User: What is the target?

Model: It is a phasin family protein from Hyphomicrobiales bacteria, or possibly one domain of it. The site is a largely helical surface rich in methionine and phenylalanine.

User: The target's sequence is: MQEMPQFAEMPESVRNIMKSSIEQAKKAFDSFLEASEKAMVTFDNTPAISGTGLKTVNEKIAEFTKTNANANFRYAMKLADAKQVSEVVEMQNSHVREMMENFTRQMEQMRELMTGVMKDSAKNMPNIPGMPKFEG

The starting design, a 63-residue minibinder, is: MSFLSMTPKEFAEFATYLPIKALAIFLDPLEQIIRYGNGEDAEEAREYYEEAKREYDRQIARL

The predicted pose of the binder on its target:
Amino acid sequence: MQEMPQFAEMPESVRNIMKSSIEQAKKAFDSFLEASEKAMVTFDNTPAISGTGLKTVNEKIAEFTKTNANANFRYAMKLADAKQVSEVVEMQNSHVREMMENFTRQMEQMRELMTGVMKDSAKNMPNIPGMPKFEG
Amino acid sequence: MSFLSMTPKEFAEFATYLPIKALAIFLDPLEQIIRYGNGEDAEEAREYYEEAKREYDRQIARL
């Protein structure tokens, strides 16, 4: 059991965690913006994905982006209100669990979506790992 | 047990079917788990992160 600081002061290591979390959220958001700009150019010149499939994929991407951004901003706001290291540790653990859940759900939803898009586009039906095989 | 139904190898192949925007979305939660998670969760997340990042970088290089 580590020694806890007095409740009236927050150690510099906790402030560094807060700064790192904010910088990480900014970096992730900046990376997403960069990828979105480049993907838009790619989609403009990529005839392989139909308009209906492209719209569906883009809507899901926007949904996942909002979910993750909201989680990151909520975490940043909780850290700004934290008064003790024990609170910061709990907030961090909770945020990690949420990120694990988001990744799992988003990956599974994207897998199902990509299966449908490939089928509707009449492209080769790839055997995407972990997908149920269907036979007509 | 993994928190995903796929292994990292299966995820690597799955990533090749994803648009670059979807790869970017997956990098974010994985990086959070790597940085702030316990050692076991961080190690598992790192395996998936490396596959997603490799494919993301490969697609960026083609633009």

What is the evidence on binding?

Model: All structures and outcomes here are computed, not measured. Each candidate makes swaps in the binder and is compared with the baseline, the best design so far.

User: Should I expect L30K+D41L to leave binding intact, or change it?

Model: Expect a large change for the worse. The binder's Leu30 rests on target Phe103 and its Asp41 on target Met100, but the candidate has no reliable pose. Lysine may suit the aromatic contact poorly.

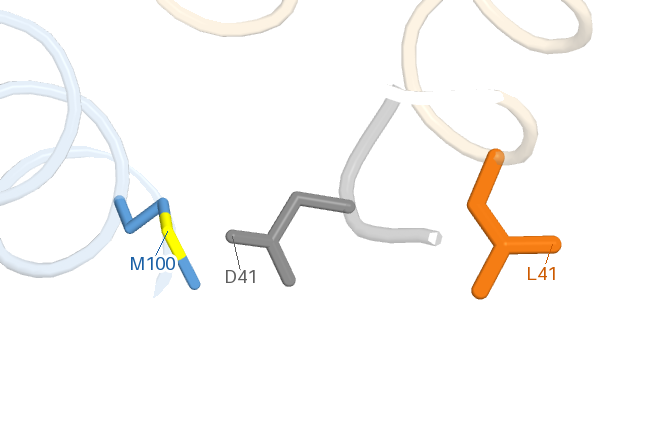
D41L near target Met100, overlaid on the earlier pose, with old side chains gray, new ones orange and target residues blue. The close-ups each come from a single predicted structure, whose polar contacts are dashed; the description keeps to bonds found in a majority of the models.

User: Is binding worse or better with P19Y+A22M?

Model: Far worse, as predicted. The binder's loop residue Pro19 meets target Met114, and its Ala22 meets target Met110. Both grow and the loop loses a rigid proline, but without a dependable pose the cause is unclear.

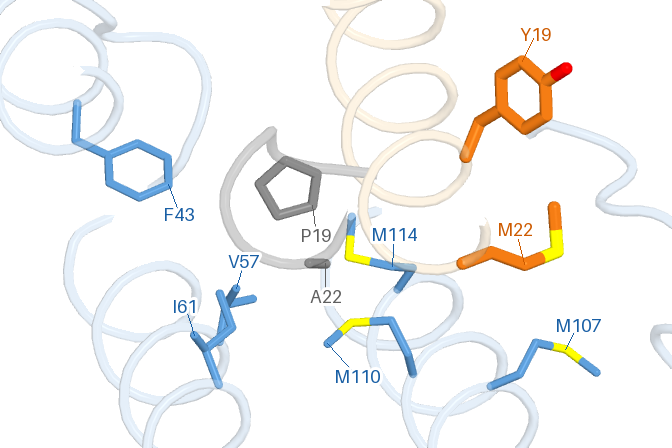
P19Y+A22M on the earlier pose, near target Ile61, Met110 and Met114.

User: Can you tell me whether binding gets worse or better with F11Q+K21M?

Model: Much worse, the prediction says, with no settled placement. Binder Phe11 lies against target Phe103 and Met107, and binder Lys21 against target Ser36, Phe43 and Ile61. Glutamine probably replaces that aromatic packing badly.

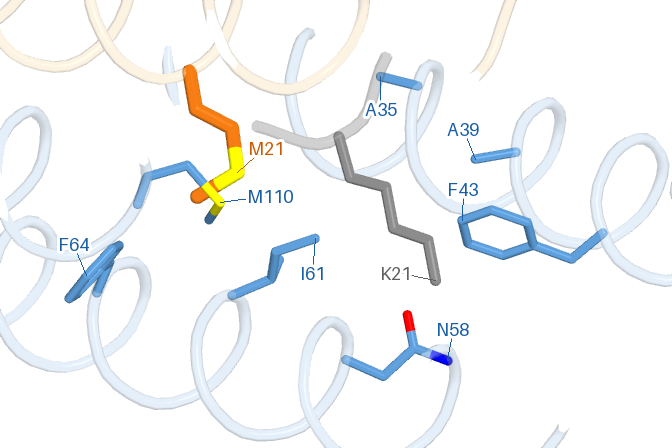
K21M on the earlier pose, near target Phe43 and Ile61.

User: How does L30M+Y36N stack up against the baseline?

Model: Far behind in predicted binding, and its position is uncertain. Besides altering the contact with target Phe103, it removes binder Tyr36, which leans on target Gln92 and shares a backbone hydrogen bond with it. Asparagine offers less packing surface.

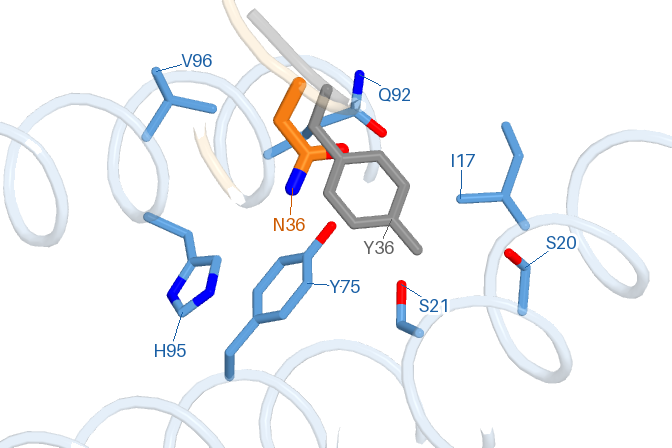
Y36N on the earlier pose, near target Tyr75 and Gln92.

User: Weaker or stronger: the binder with Y17G+Y36D?

Model: Much weaker, as modelled, with no trustworthy complex. Binder Tyr17 covers target Pro126 and Ile128. Glycine strips that side chain away and tends to loosen helices, while aspartate puts a short, charged group by target Gln92. Either could hurt.

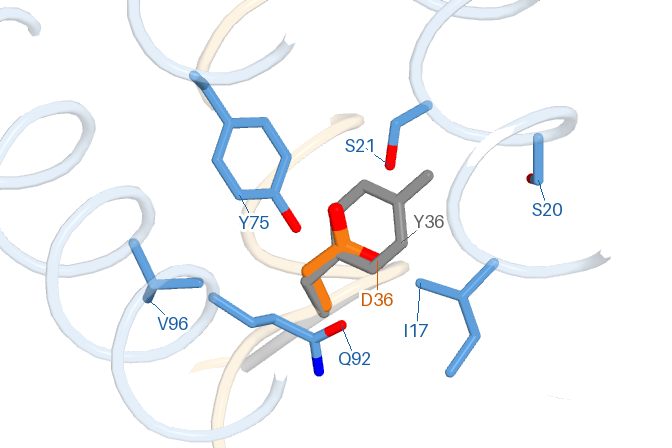
Y36D on the earlier pose, near target Tyr75 and Gln92.

User: Is binding impaired by L30E+E31I?

Model: Yes, severely in the prediction, and no clear pose emerges. Binder Glu31 has no consistent target contact, so suspicion falls on the charge replacing Leu30 beside target Phe103.

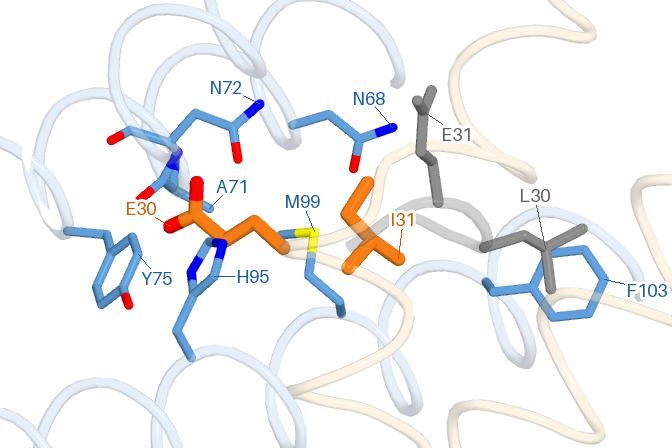
L30E+E31I on the earlier pose, near target Asn72, Met99 and Phe103.

User: Should I expect P29I+I33M to preserve binding or change it?

Model: Expect it to worsen sharply. On the binder's second helix, Pro29 touches target Met99 and Phe103, and Ile33 touches target Val96, Met99 and Met100. Both stay nonpolar, yet placement becomes unreliable, suggesting that shape matters too.

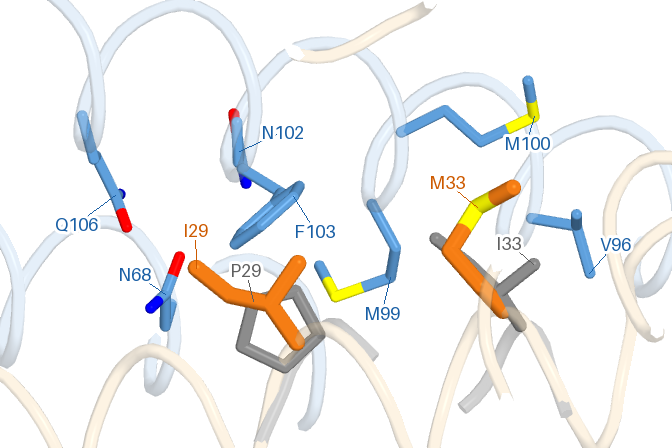
P29I+I33M on the earlier pose, near target Met99, Met100 and Phe103.

User: Is binding worse or better with E10T+P29V?

Model: Predicted binding is far worse, with no firm pose. Glu10, in the binder's first helix, sits against target Pro129. Threonine and valine both branch close to the backbone, which may fit these helical positions poorly.

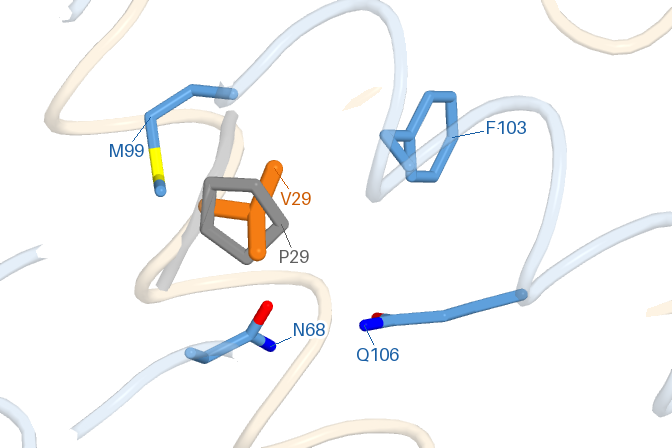
P29V on the earlier pose, near target Asn68, Met99, Phe103 and Gln106.

User: Does binding get worse or better with L30Q+D41I?

Model: Much worse, by computation, and the complex is unresolved. The binder turns polar beside target Phe103 and loses a charge in its third helix beside target Met100. Their effects cannot be separated.

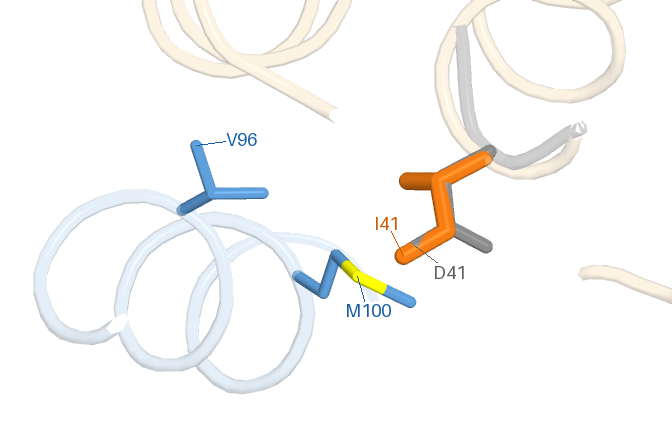
D41I on the earlier pose, near target Val96 and Met100.

User: How does E10L+E13K compare with the baseline?

Model: It is predicted to trail badly, without a credible pose. Binder Glu10 contacts target Pro129, which binder Glu13 only grazes. Such modest contacts hardly explain the drop, though losing two negative charges might contribute.

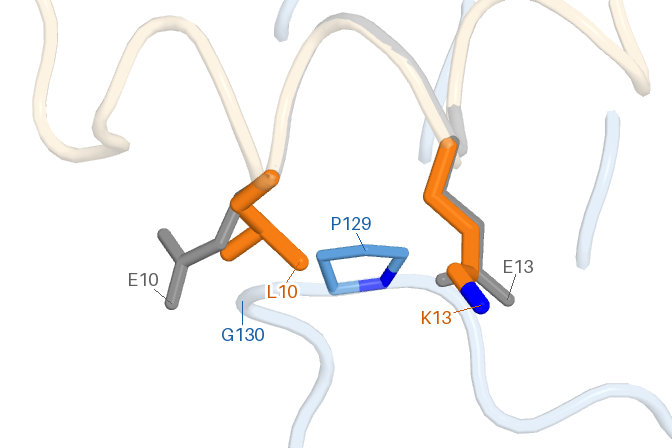
E10L+E13K on the earlier pose, near target Pro129 and Gly130.

User: Weaker or stronger with L30A+I33M?

Model: Far weaker in the model, with doubtful placement. Alanine shortens the binder's reach toward target Phe103, while flexible methionine replaces branched isoleucine against target Val96, Met99 and Met100. Both could loosen the packing.

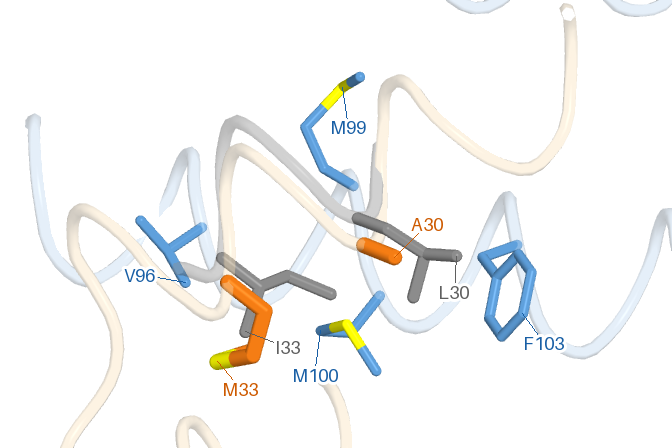
I33M+L30A near target Val96, Met99, Met100 and Phe103.

User: Does E10W+L63Y impair binding?

Model: Yes, heavily, according to the prediction, which finds no convincing pose. The binder's terminal Leu63 has no regular target contact, making the bulky ring that replaces Glu10, near target Pro129, the likelier culprit.

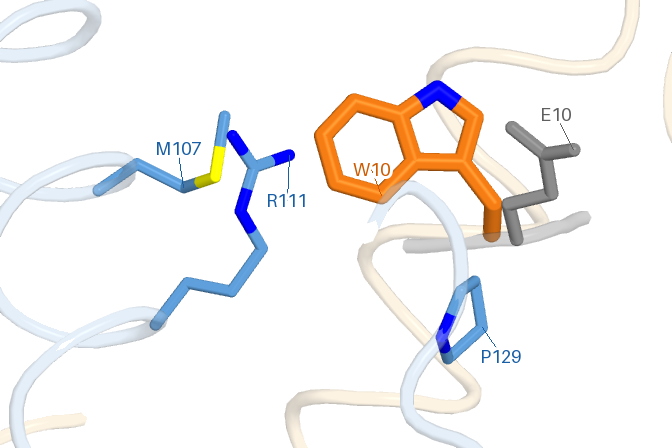
E10W on the earlier pose, near target Met107, Arg111 and Pro129.

User: Should I expect F14L+K21A to leave binding intact, or change it?

Model: Expect a change for the better. Binder Phe14 meets target Met107, Met110, Arg111 and Ile128, whereas Leu14 meets Arg111 and Met114. Binder Ala21 keeps only target Ile61 among lysine's partners.

The pose shifts, perhaps because smaller side chains let the helices reseat. Binder Ser5 and Gln32 gain hydrogen bonds to target Glu108 and Asn72 respectively, while binder Pro29 leaves target Phe103 and Gln32 leaves target Met99. Both swaps enter the baseline.

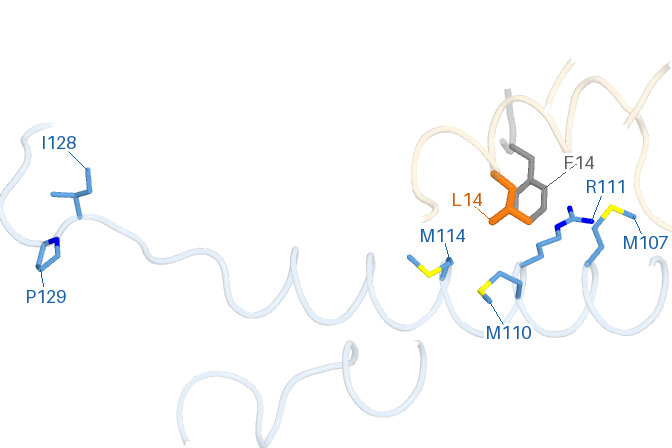
F14L near target Met107, Met110, Arg111 and Met114.

User: Is binding worse or better with L18Q+A21M?

Model: Far worse, as computed, and the pose becomes uncertain. The binder's loop residue Leu18 turns polar beside target Met110, and position 21 regains a long side chain by target Ile61. Lost nonpolar packing and crowding are both plausible.

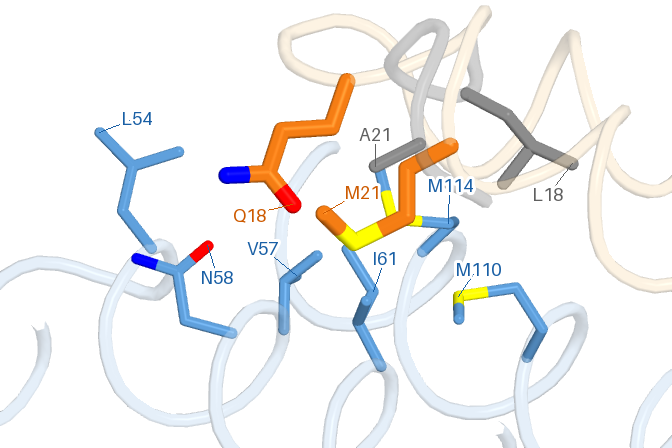
L18Q+A21M on the earlier pose, near target Val57, Ile61 and Met110.

User: Can you tell me whether P29Q+Y36L makes binding worse or better?

Model: Better, the prediction says. Binder Pro29 by now touches only target Met99. Gln29 adds packing against target Asn68 and Phe103 and a hydrogen bond to Gln106. Its length and amide tip seem suited to this mixed surface, unlike the isoleucine and valine tried on the starting design.

Binder Leu36 keeps tyrosine's contact with target Gln92 and restores the backbone hydrogen bond. Binder Leu14 loses target Met114, and binder Asp28 its hydrogen bond to target Asn72. Neither swap gets sole credit, and both carry forward.

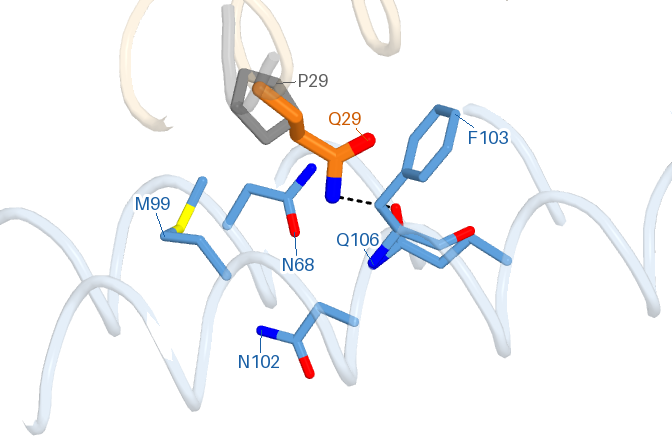
P29Q near target Asn68, Met99, Phe103 and Gln106.

User: How does F11Y+L30V stack up against the baseline?

Model: Behind it in predicted binding. Binder Tyr11 still meets target Phe103 and Met107, and binder Val30 still meets Phe103, though binder Leu4 loses target Thr104. The contacts explain little, but an added hydroxyl or shorter side chain may fit less snugly.

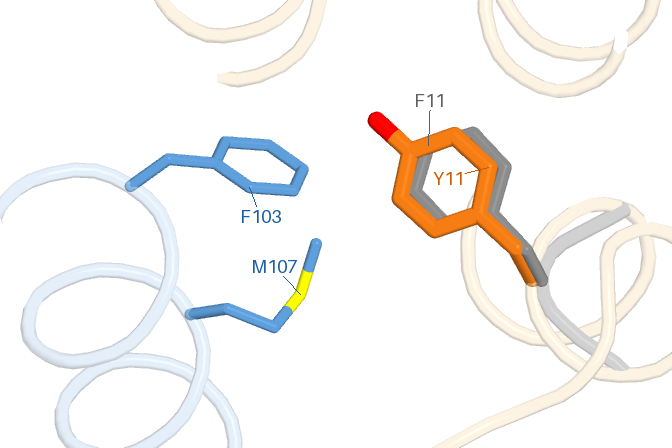
F11Y near target Phe103 and Met107, with the old binder laid onto the new pose.

User: Weaker or stronger: the binder with S5P+A22I?

Model: Stronger, as modelled. Binder Ala22 only brushes target Ile61 and Met110, while Ile22 packs against both and Phe64. It plausibly fills a nonpolar gap, although methionine here belongs to an earlier losing pair, so size alone may not suffice.

In the binder's opening loop, Pro5 trades serine's hydrogen bond to target Glu108 for packing, and Met6 joins it there. Binder Glu10 gains a salt bridge to target Arg111. Binder Leu14 exchanges target Met107 for Met110, and binder Leu4 leaves target Phe103. The pair joins the baseline.

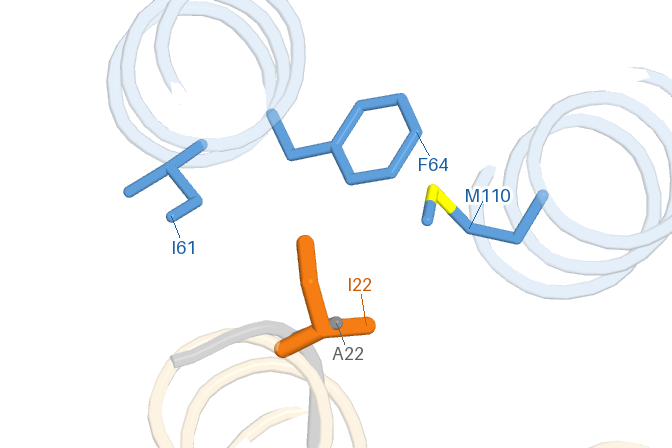
A22I near target Ile61, Phe64 and Met110.

User: Is binding impaired by T7S+L63Q?

Model: No, predicted binding is roughly preserved. Neither binder position consistently touches the target, before or after. Binder Tyr17 loses target Met114, and binder Gln29 loses target Phe103 and its bond to Gln106, with little apparent cost. The baseline stays.

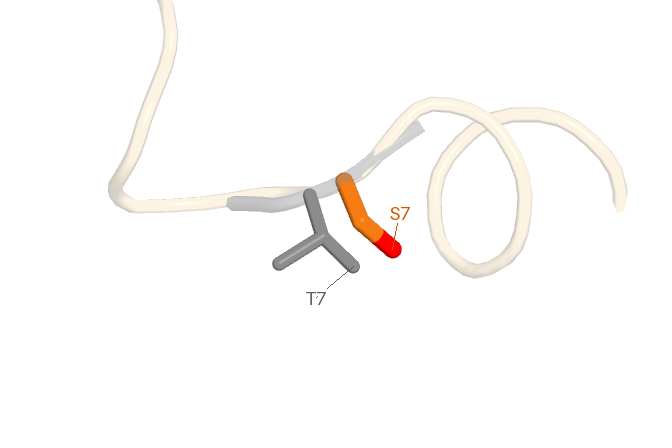
T7S, with no target residue close enough to draw.

User: Should I expect L14I+L30Y to leave binding intact, or change it?

Model: Expect a steep decline, with no reliable pose. Binder Leu14 nestles against target Met110, Arg111 and Met114, where isoleucine's branching may fit differently. Tyrosine at binder position 30 may crowd target Phe103.

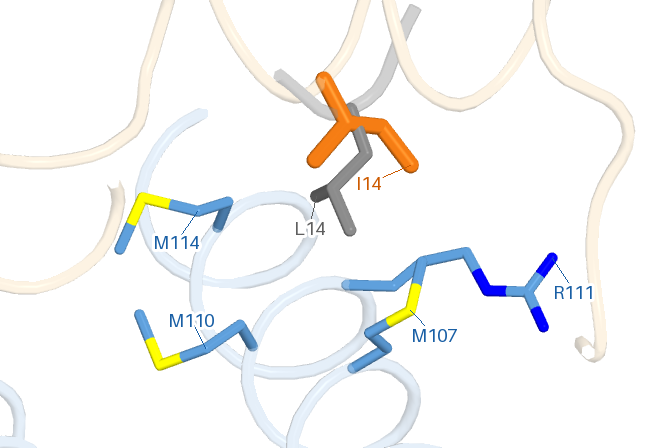
L14I near target Met107, Met110, Arg111 and Met114.

User: Which design is best overall?

Model: The one carrying S5P+F14L+K21A+A22I+P29Q+Y36L, with a confidently modelled interface and far better predicted binding than the start.

Its sequence is: MSFLPMTPKEFAELATYLPIAILAIFLDQLEQIIRLGNGEDAEEAREYYEEAKREYDRQIARL

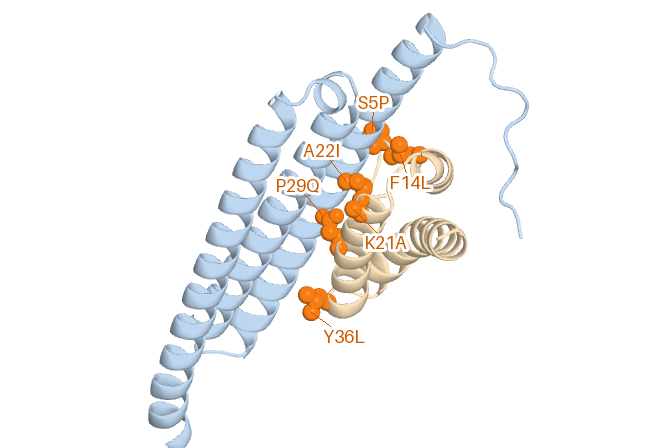
The whole final complex, target pale blue and binder pale orange, with side chains that differ from the start as orange spheres.

User: What does this target want from a binder?

Model: The predictions favor a nonpolar core. Binder Phe3, Phe11, Phe26, Leu30 and Tyr48 surround target Phe103, most also reaching Met107. Binder Ile22 and Ile25 cover target Ile61 and Phe64, beside a small Ala21. Binder Leu14 and Leu18 meet target Met110, binder Ile33 meets target Met99 and Met100, and binder Leu36 meets target Gln92.

Around that core they favor matched polar groups: binder Gln29 hydrogen bonds to target Asn68 and Gln106, while binder Glu10 and Asp41 form salt bridges with target Arg111 and Arg97 respectively.

They disfavor replacing binder Leu30, since all substitutes tried, even nonpolar ones, appear in losing candidates. The same holds for Glu10, Phe11, Ile33 and Asp41, and for methionine at 21 or 22, isoleucine or valine at 29, and short polar residues at 36. All swaps come in pairs, so each preference remains an inference.